Designing a minibinder against GldH

The target is the gliding motility lipoprotein GldH from Flammeovirgaceae.

Target sequence: MYIKNFLLFGILGLSLLAACDSSRVVEEYVDYTEGNWYYDSVANFEVDIRDTTQDYNIYFNVRNSIAYPFYNLYIQYELSDSSGRLLRSNLQEFTLMHAKTGEPFGETASPAGEGIGLLYTHQFPLLNTYKFESAGTYTFRFNQYMQPDTLPGIYNVGIRVEKAKK

Starting binder: MTVKEIIQEIAEEFLEKNGGELNQEQFEELLKKATDIGLENSDMSENELKLLTVQVYHEVKKEFRERAAQ

Predicted complex (target, then binder):
């Protein structure tokens, strides 16, 4: 009995090890379990940077369901250094769906829980080949800047930071 | 008159005309109009003006709700 279960765990463990990403510094998400992202709800991420001779690629990640009613998403983001000094504050517009058809772009669709349907994952470039001036902990903050106070159909908001190729 | 006050008047006109809420087209029109006028009346960048416009829009929308609740 346990021998069969032990082999199954061994195979699963080996698969996880094969999926390592050596360029990744961080990839994190905030969950909106009911799919609502409020205007005043900040998604906050800390990123430790040790090598300032290295360039980095920084992405904004989002997972939406078909219930998301807009073709675009306005995001205000802020980047602050370890002393809390604001380095960047910008409004970015991303396109999640075809404007005519309403079909999601999304790189991956996966089944969600009952009643939600498919979730579409987007990884949008935010800063390309970015160089941090000093080592330390940086903070990225994301707010949705859409017209409704409660933005439906958004289940995850996240960041990816990876080393850029020289 | 400050650029923020100019944007507030524009946002108030849009919200009053449309009953206190905007659809997506009206929201995009507000962003464009407020940005164009803000560029004529300040040294702020287009991006800074769009950020300010969204912030002001949500402030004015909240004020409409508070007046309706009294």
């Amino acid at each position: 009995m346990y021998i069969k279960n032990f082999l199954l765990f061994g195979i699963l463990g080996l698969s996880l090890l094969a999926a390592c990403d050596s360029s990744r510094v961080v990839e994190e998400y905030v969950d909106y379990t009911e799919g609502n992202w409020y205007y005043d709800s900040v998604a906050n991420f800390e990123v430790d940077i040790r090598d300032t001779t290295q360039d980095y690629n920084i992405y904004f990640n989002v997972r939406n369901s078909i219930a998301y009613p807009f073709y675009n998403l306005y995001i205000q983001y802020e980047l602050s250094d370890s002393s809390g000094r604001l380095l960047r504050s910008n409004l970015q517009e991303f396109t999640l769906m075809h404007a005519k058809t309403g079909e999601p772009f999304g790189e991956t669709a996966s089944p969600a829980g009952e009643g939600i349907g498919l979730l579409y994952t987007h990884q949008f470039p935010l800063l390309n080949t970015y160089k941090f001036e000093s080592a330390g902990t940086y903070t990225f903050r994301f707010n949705q800047y859409m017209q409704p106070d409660t933005l439906p159909g958004i289940y995850n908001v996240g960041i990816r930071v990876e080393k850029a190729k020289k | 008159m400050t650029v923020k006050e100019i944007i507030q008047e524009i946002a108030e006109e849009f919200l009053e005309k449309n009953g206190g809420e905007l659809n997506q087209e009206q929201f995009e029109e507000l962003l464009k109009k407020a940005t164009d006028i803000g560029l004529e009346n300040s040294d702020m960048s287009e991006n800074e003006l769009k950020l300010l416009t969204v912030q002001v829009y949500h402030e004015v929308k909240k004020e409409f709700r508070e007046r309706a609740a009294q």

All the structures and binding effects we discuss are computed, not measured.

We begin with two substitutions in the binder, asparagine 23 to threonine and asparagine 47 to glutamate. Under them, predicted affinity falls sharply. Loop residue Asn23 only grazes the target's Gln147, but Asn47, on helix 3, rests against the target's Asn90 and Leu91 and hydrogen bonds to the Leu91 backbone. Glutamate is longer, charged and unable to donate that kind of bond, though with no reliable bound structure this is only a suspicion. The starting binder remains the template, our best design so far.

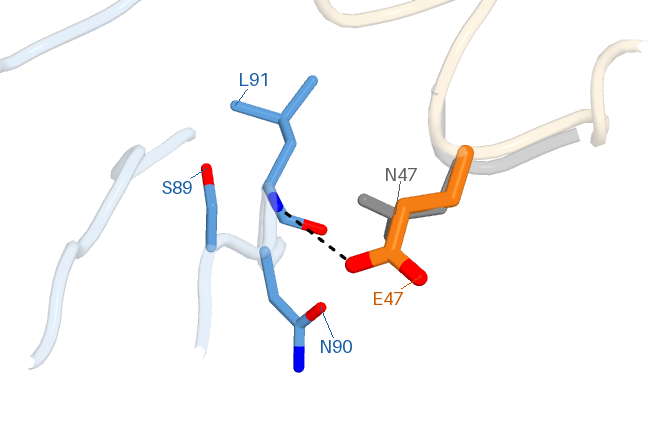
Asparagine 47 to glutamate near the target's Ser89, Asn90 and Leu91, with the old side chain gray, the new one orange and target residues blue. Only one of the repeated predictions is pictured each time, with dashes for its possible hydrogen bonds; a bond that most other predictions lack is treated as absent in the text.

Next come lysine 17 to alanine, aspartate 36 to glutamate, glutamine 55 to glutamate and arginine 67 to alanine. Against the template, this design wins on predicted affinity. Only position 55, on helix 3, makes steady contact, and both side chains there pack and hydrogen bond with the target's Tyr145. A carboxylate may accept that bond better, but we cannot divide the credit. All four carry forward.

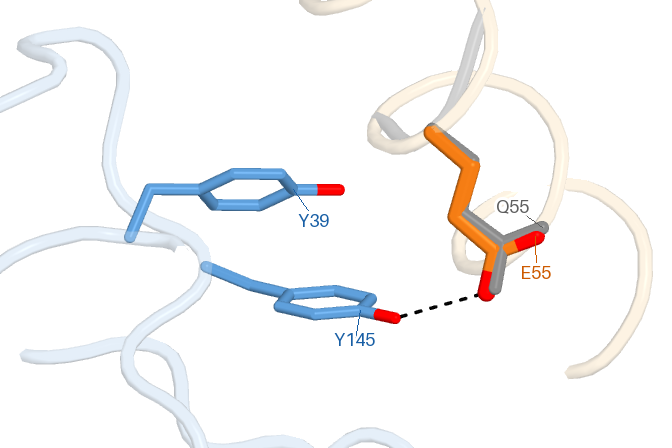
Glutamine 55 to glutamate near the target's Tyr39 and Tyr145.

Now take glutamine 24 to tryptophan, valine 54 to tryptophan, histidine 58 to leucine and arginine 65 to asparagine. Think of these as a major downgrade to predicted binding. The model cannot place this binder with confidence. In the template, Gln24 and Val54 lie against the target's Phe70 and Tyr145, where tryptophans may not fit. His58 and Arg65 both engage the target's Asp149, through a hydrogen bond and a salt bridge that their replacements cannot make.

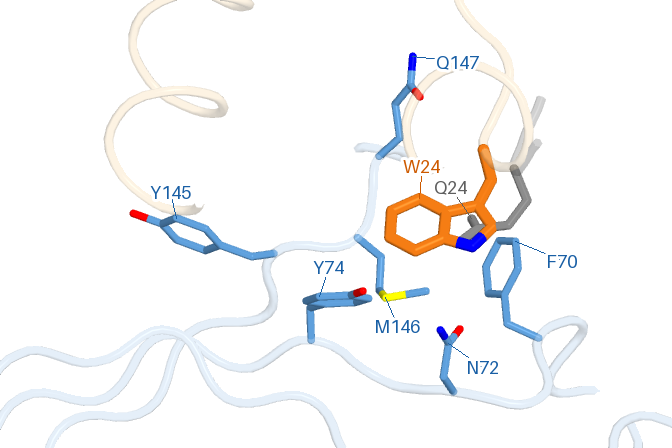
Glutamine 24 to tryptophan among the target's Phe70, Asn72, Tyr74 and Tyr145 to Gln147.

Applied to the template, leucine 22 to serine and phenylalanine 27 to valine are predicted to be very detrimental to binding. Loop residue Leu22 merely brushes the target, whereas Phe27, on helix 2, sits against its Tyr74, Met146 and Gln147. No dependable complex emerges, perhaps because valine cannot fill the space the ring leaves.

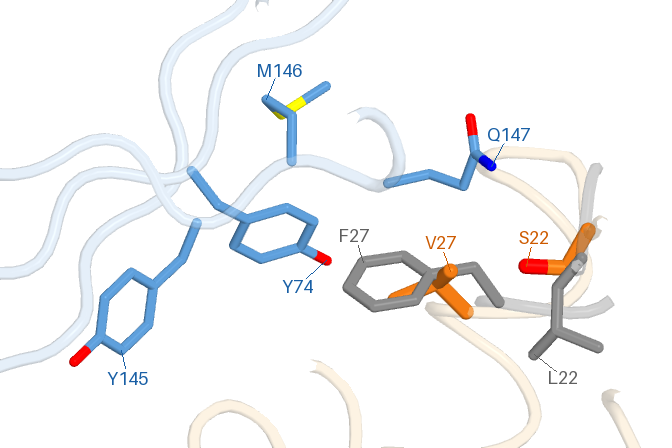
Phenylalanine 27 to valine and leucine 22 to serine near the target's Tyr74, Met146 and Gln147.

Under leucine 31 to phenylalanine and valine 54 to leucine, modelled affinity drops steeply. The binder's Leu31 and Val54 lean on the target's Tyr74 and Tyr145, respectively. Both replacements stay hydrophobic but grow, so crowding is plausible, although the bound arrangement is too uncertain to tell.

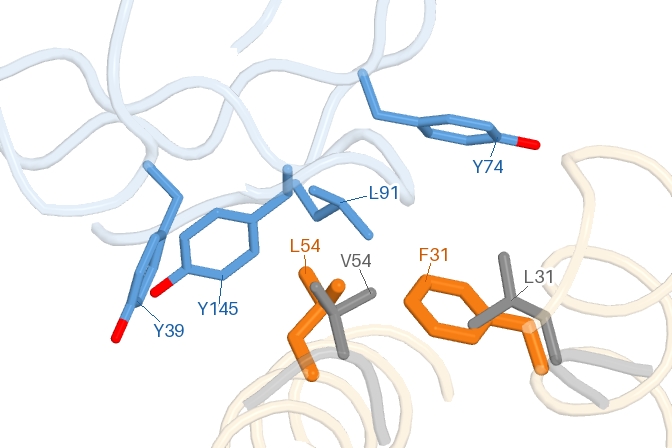
Valine 54 to leucine and leucine 31 to phenylalanine near the target's Tyr74 and Tyr145.

The design with lysine 33 to tyrosine and threonine 53 to valine beats the template on predicted affinity. Neither position, on helices 2 and 3, touches the target steadily before or after, so contacts do not explain the gain. More hydrophobic side chains might steady the binder's own fold. This becomes the template.

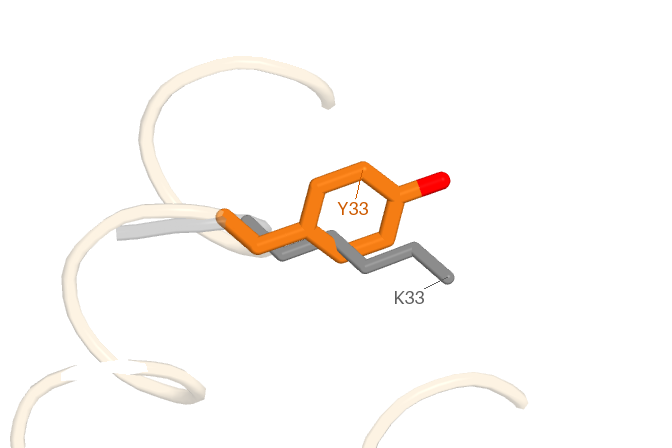
Lysine 33 to tyrosine, with no target residue close enough to draw.

Consider phenylalanine 27 to methionine with glutamate 55 to glutamine. They amount to a large downgrade in computed binding. Gln55 keeps its contacts with the target's Tyr145, but Met27 reaches only Gln147, giving up Tyr74 and Met146. The binder's Lys50 also loses its packing on the target's Leu91, and Tyr57 its bond to the Gln147 backbone. A flexible chain seems a poor stand-in for a flat ring.

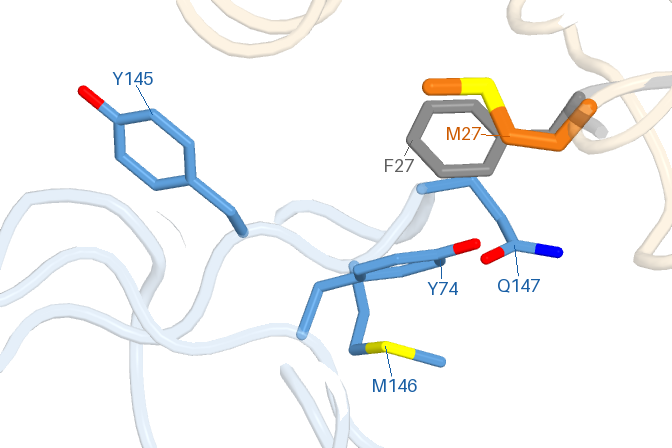
Phenylalanine 27 to methionine near the target's Tyr74, Met146 and Gln147.

Together, phenylalanine 27 to valine, lysine 50 to arginine, valine 54 to lysine and glutamate 55 to tyrosine are predicted to harm binding severely. There is no trustworthy complex to inspect. Besides losing the ring at 27 and altering a contact with the target's Leu91, this design puts a positive charge and a bulky ring where Val54 and Glu55 meet the target's Tyr145. Any of these could matter.

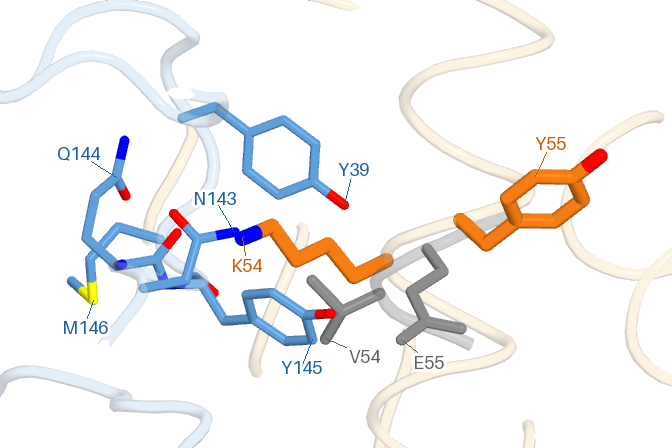
Glutamate 55 to tyrosine and valine 54 to lysine, overlaid on the template's pose near the target's Tyr39 and Tyr145.

Under asparagine 23 to threonine and leucine 51 to isoleucine, predicted affinity rises. Thr23 still only skims the target's Gln147. Ile51, on helix 3, keeps the target's Gln76, Asn90 and Leu91 but lets go of Tyr145. Elsewhere, the binder's Glu21 and Leu22 backbone gain hydrogen bonds to Gln147, and Gln24 settles on the target's Met146. In exchange, Gln24 loses its bond to the target's Asn72, while Phe27 packing and a Glu28 bond come off Tyr74. This shift toward the target's loop may explain the gain, and both substitutions join the template. Since Thr23 is tolerated here, Glu47 looks the likelier problem in our first design.

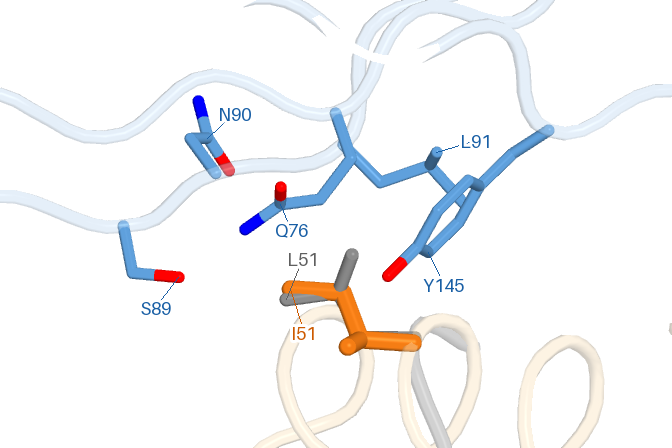
Leucine 51 to isoleucine near the target's Gln76, Asn90, Leu91 and Tyr145.

With valine 54 to tyrosine and histidine 58 to phenylalanine, the design loses heavily on predicted affinity. Its placement is unresolved. In the template, His58 packs on the target's Tyr39 and hydrogen bonds to Asp149 and the Met146 backbone. Phenylalanine offers a ring without the nitrogens for those bonds, and position 54 may again be overfilled.

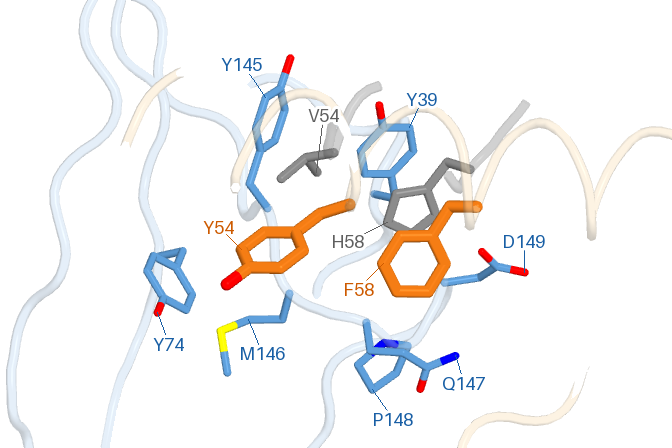
Histidine 58 to phenylalanine and valine 54 to tyrosine, overlaid on the template's pose near the target's Tyr39 and Tyr145 to Asp149.

Think of phenylalanine 27 to threonine and tyrosine 57 to threonine as a steep downgrade in modelled binding. Both rings pack on the target's Gln147, and Tyr57 also hydrogen bonds to it. The threonines hardly reach the target, apparently being too short. Meanwhile the binder's Leu31 slides from the target's Tyr74 to Leu91, and Asn47 and Ile51 shift toward its Ser89.

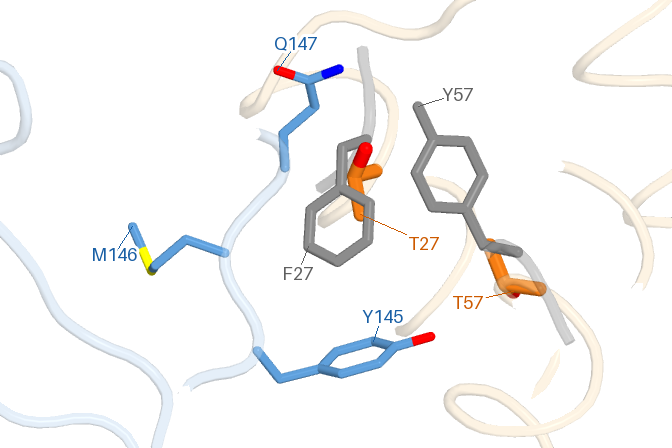
Phenylalanine 27 to threonine and tyrosine 57 to threonine near the target's Tyr145, Met146 and Gln147.

Glutamate 28 to threonine, leucine 31 to valine, lysine 50 to isoleucine and glutamate 55 to tyrosine are jointly predicted to be very damaging to binding. No convincing complex forms. On helix 2, Glu28 bonds to the target's Asn72 and, like Leu31, lies against Tyr74. Shorter side chains may fall out of reach of those strand residues, though the other substitutions could contribute.

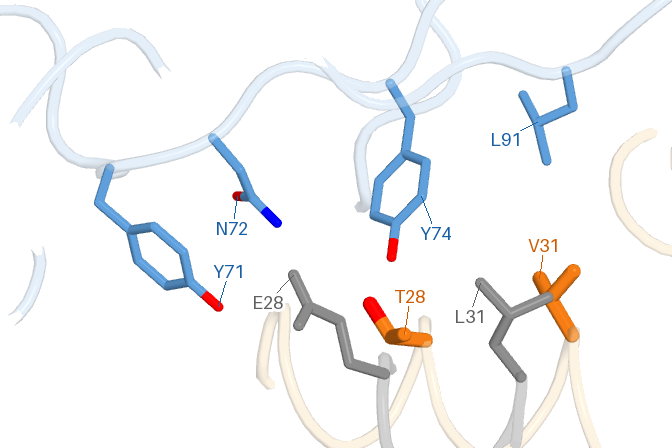
Glutamate 28 to threonine and leucine 31 to valine near the target's Asn72, Tyr74 and Leu91.

Under leucine 31 to isoleucine and arginine 65 to tyrosine, expected affinity plunges. Isoleucine changes the shape presented to the target's Tyr74, and tyrosine cannot replace the salt bridge to its Asp149. Without a credible bound structure, we cannot separate the two.

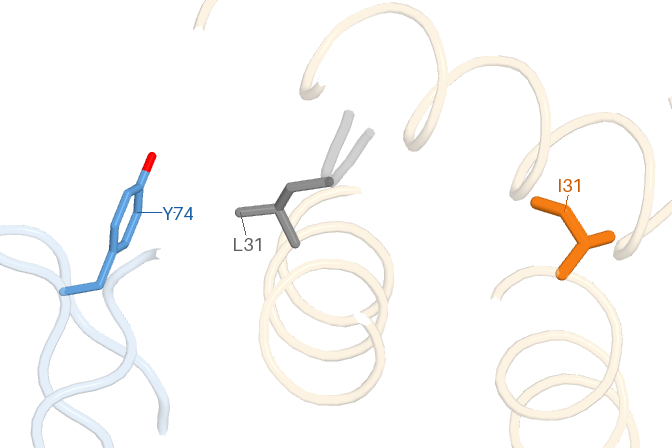
Leucine 31 to isoleucine, overlaid on the template's pose near the target's Tyr74.

The design carrying methionine 44 to lysine and glutamate 55 to glutamine trails the template badly on predicted affinity. Loop position 44 makes no steady contact either way, yet the binder docks differently, with Gln55 against the target's Leu91 instead of Tyr145. Glutamine could bond to Tyr145 in earlier designs, so Lys44 may be acting indirectly.

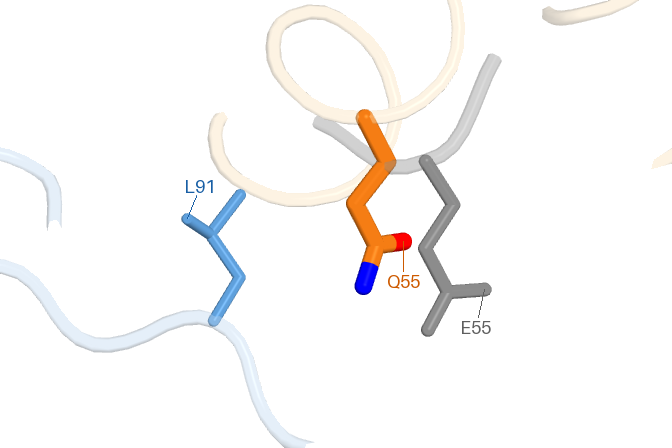
Glutamate 55 to glutamine near the target's Leu91, with the template overlaid on the new pose.

Now try glutamine 24 to tryptophan, glutamate 28 to arginine, leucine 31 to phenylalanine and arginine 65 to methionine. This is a large downgrade in predicted binding. Trp24 spreads across the target's Phe70, Tyr74, Met146 and Gln147, but lacks glutamine's bond to the Gln147 backbone. Arg28 abandons Asn72 and Tyr74, Phe31 moves to Leu91, and Met65 scarcely reaches Asp149. Extra aromatic surface does not appear to repay those losses.

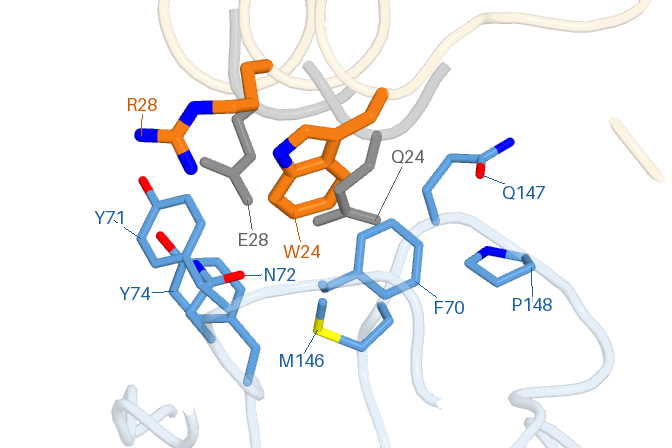
Glutamine 24 to tryptophan and glutamate 28 to arginine near the target's Phe70, Asn72, Tyr74 and Gln147.

Applied together, glutamate 21 to asparagine and tyrosine 57 to arginine are predicted to weaken binding greatly. Both new residues still hydrogen bond to the target's Gln147, but Arg57 lacks the ring's packing. Along helix 3, Asn47 stops packing on the target's Leu91, Ile51 leaves Gln76, and Glu55 loses its bond to Tyr145. The tyrosine may help seat the whole helix.

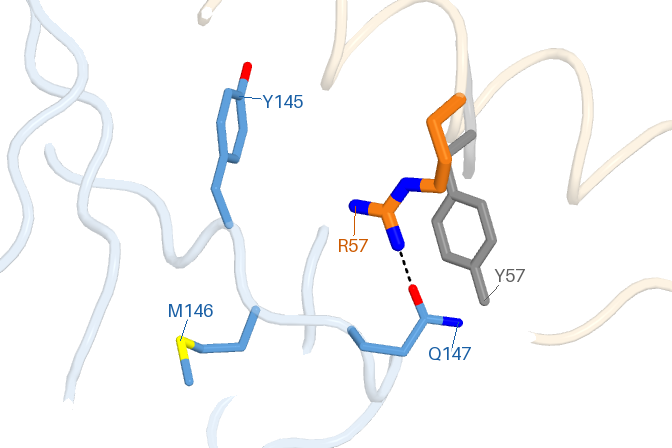
Tyrosine 57 to arginine near the target's Tyr145, Met146 and Gln147.

Under phenylalanine 27 to tyrosine and histidine 58 to glutamate, computed affinity falls a long way. Tyr27 keeps its packing and adds contact with the target's Tyr145, including a bond to its backbone. But Glu58 forfeits the histidine's contacts and puts a negative charge beside the target's Asp149, while Glu55 leaves Tyr145 and Glu21 loses its bond to Gln147. Repulsion is a likely contributor.

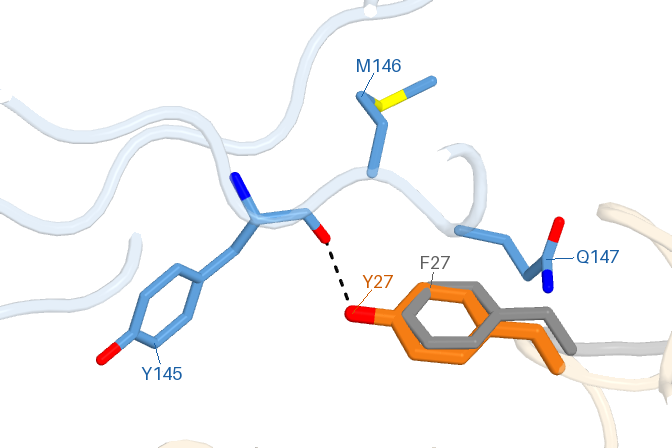
Phenylalanine 27 to tyrosine near the target's Tyr145, Met146 and Gln147.

With glutamate 28 to tryptophan, glutamate 55 to lysine, lysine 61 to valine and arginine 65 to leucine, the design loses by a wide margin on predicted affinity. The model finds no secure placement. Lys61 and Arg65 supply the salt bridges to the target's Asp149, which hydrophobic residues cannot do, and the glutamates that bond to its Asn72 and Tyr145 are gone too.

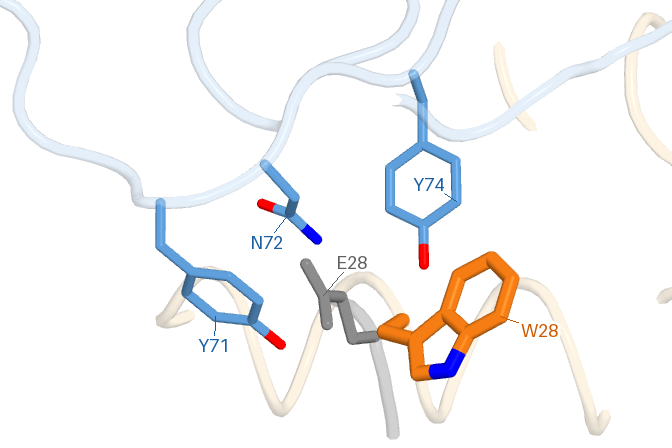
Glutamate 28 to tryptophan near the target's Tyr71, Asn72 and Tyr74.

Think of glutamine 8 to glutamate and glutamate 63 to methionine as roughly neutral for predicted binding. These positions, on helices 1 and 3, have no steady target contact before or after, which fits the result. The template stays.

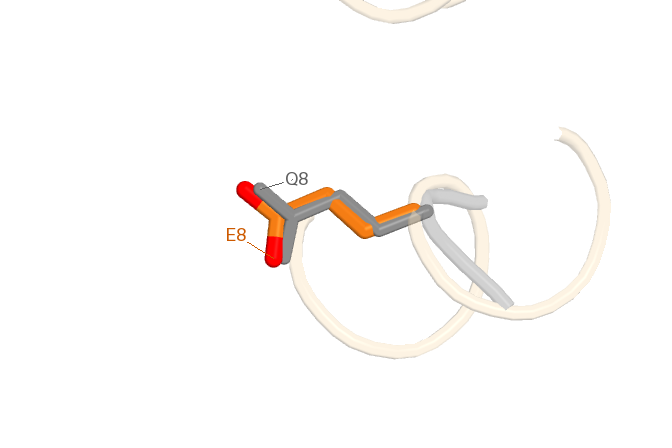
Glutamine 8 to glutamate, with no target residue close enough to draw.

Our best design therefore carries Ala17, Thr23, Tyr33, Glu36, Ile51, Val53, Glu55 and Ala67. It is predicted to bind far better than the starting binder, with a confidently modelled interface.

Final binder: MTVKEIIQEIAEEFLEANGGELTQEQFEELLKYATEIGLENSDMSENELKILVVEVYHEVKKEFREAAAQ

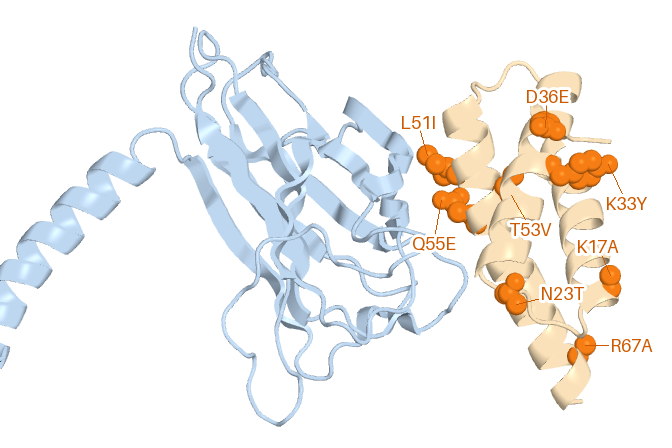
The final complex, with the target pale blue, the binder pale orange and side chains that differ from the start as orange spheres.

So what does this target want? Substitutions always came in groups, so single positions are judged by inference. Around the target's loop from Tyr145 to Asp149, the predictions favor rings at binder positions 27 and 57, a compact valine at 54 and glutamate at 55. They favor hydrogen bonds to Gln147 from Glu21, the Leu22 backbone and Gln24, with His58, Lys61 and Arg65 gathered around Asp149. Along the target's strands, they favor Glu28 and Leu31 against Tyr74, and a neutral Asn47 and hydrophobic Ile51 against Asn90 and Leu91.

The predictions argue against removing those rings, enlarging position 54, reshaping position 31, or meeting Asp149 with acidic or hydrophobic side chains. What they reward is keeping this core intact, with conservative substitutions at 51 and 55 and changes away from the interface.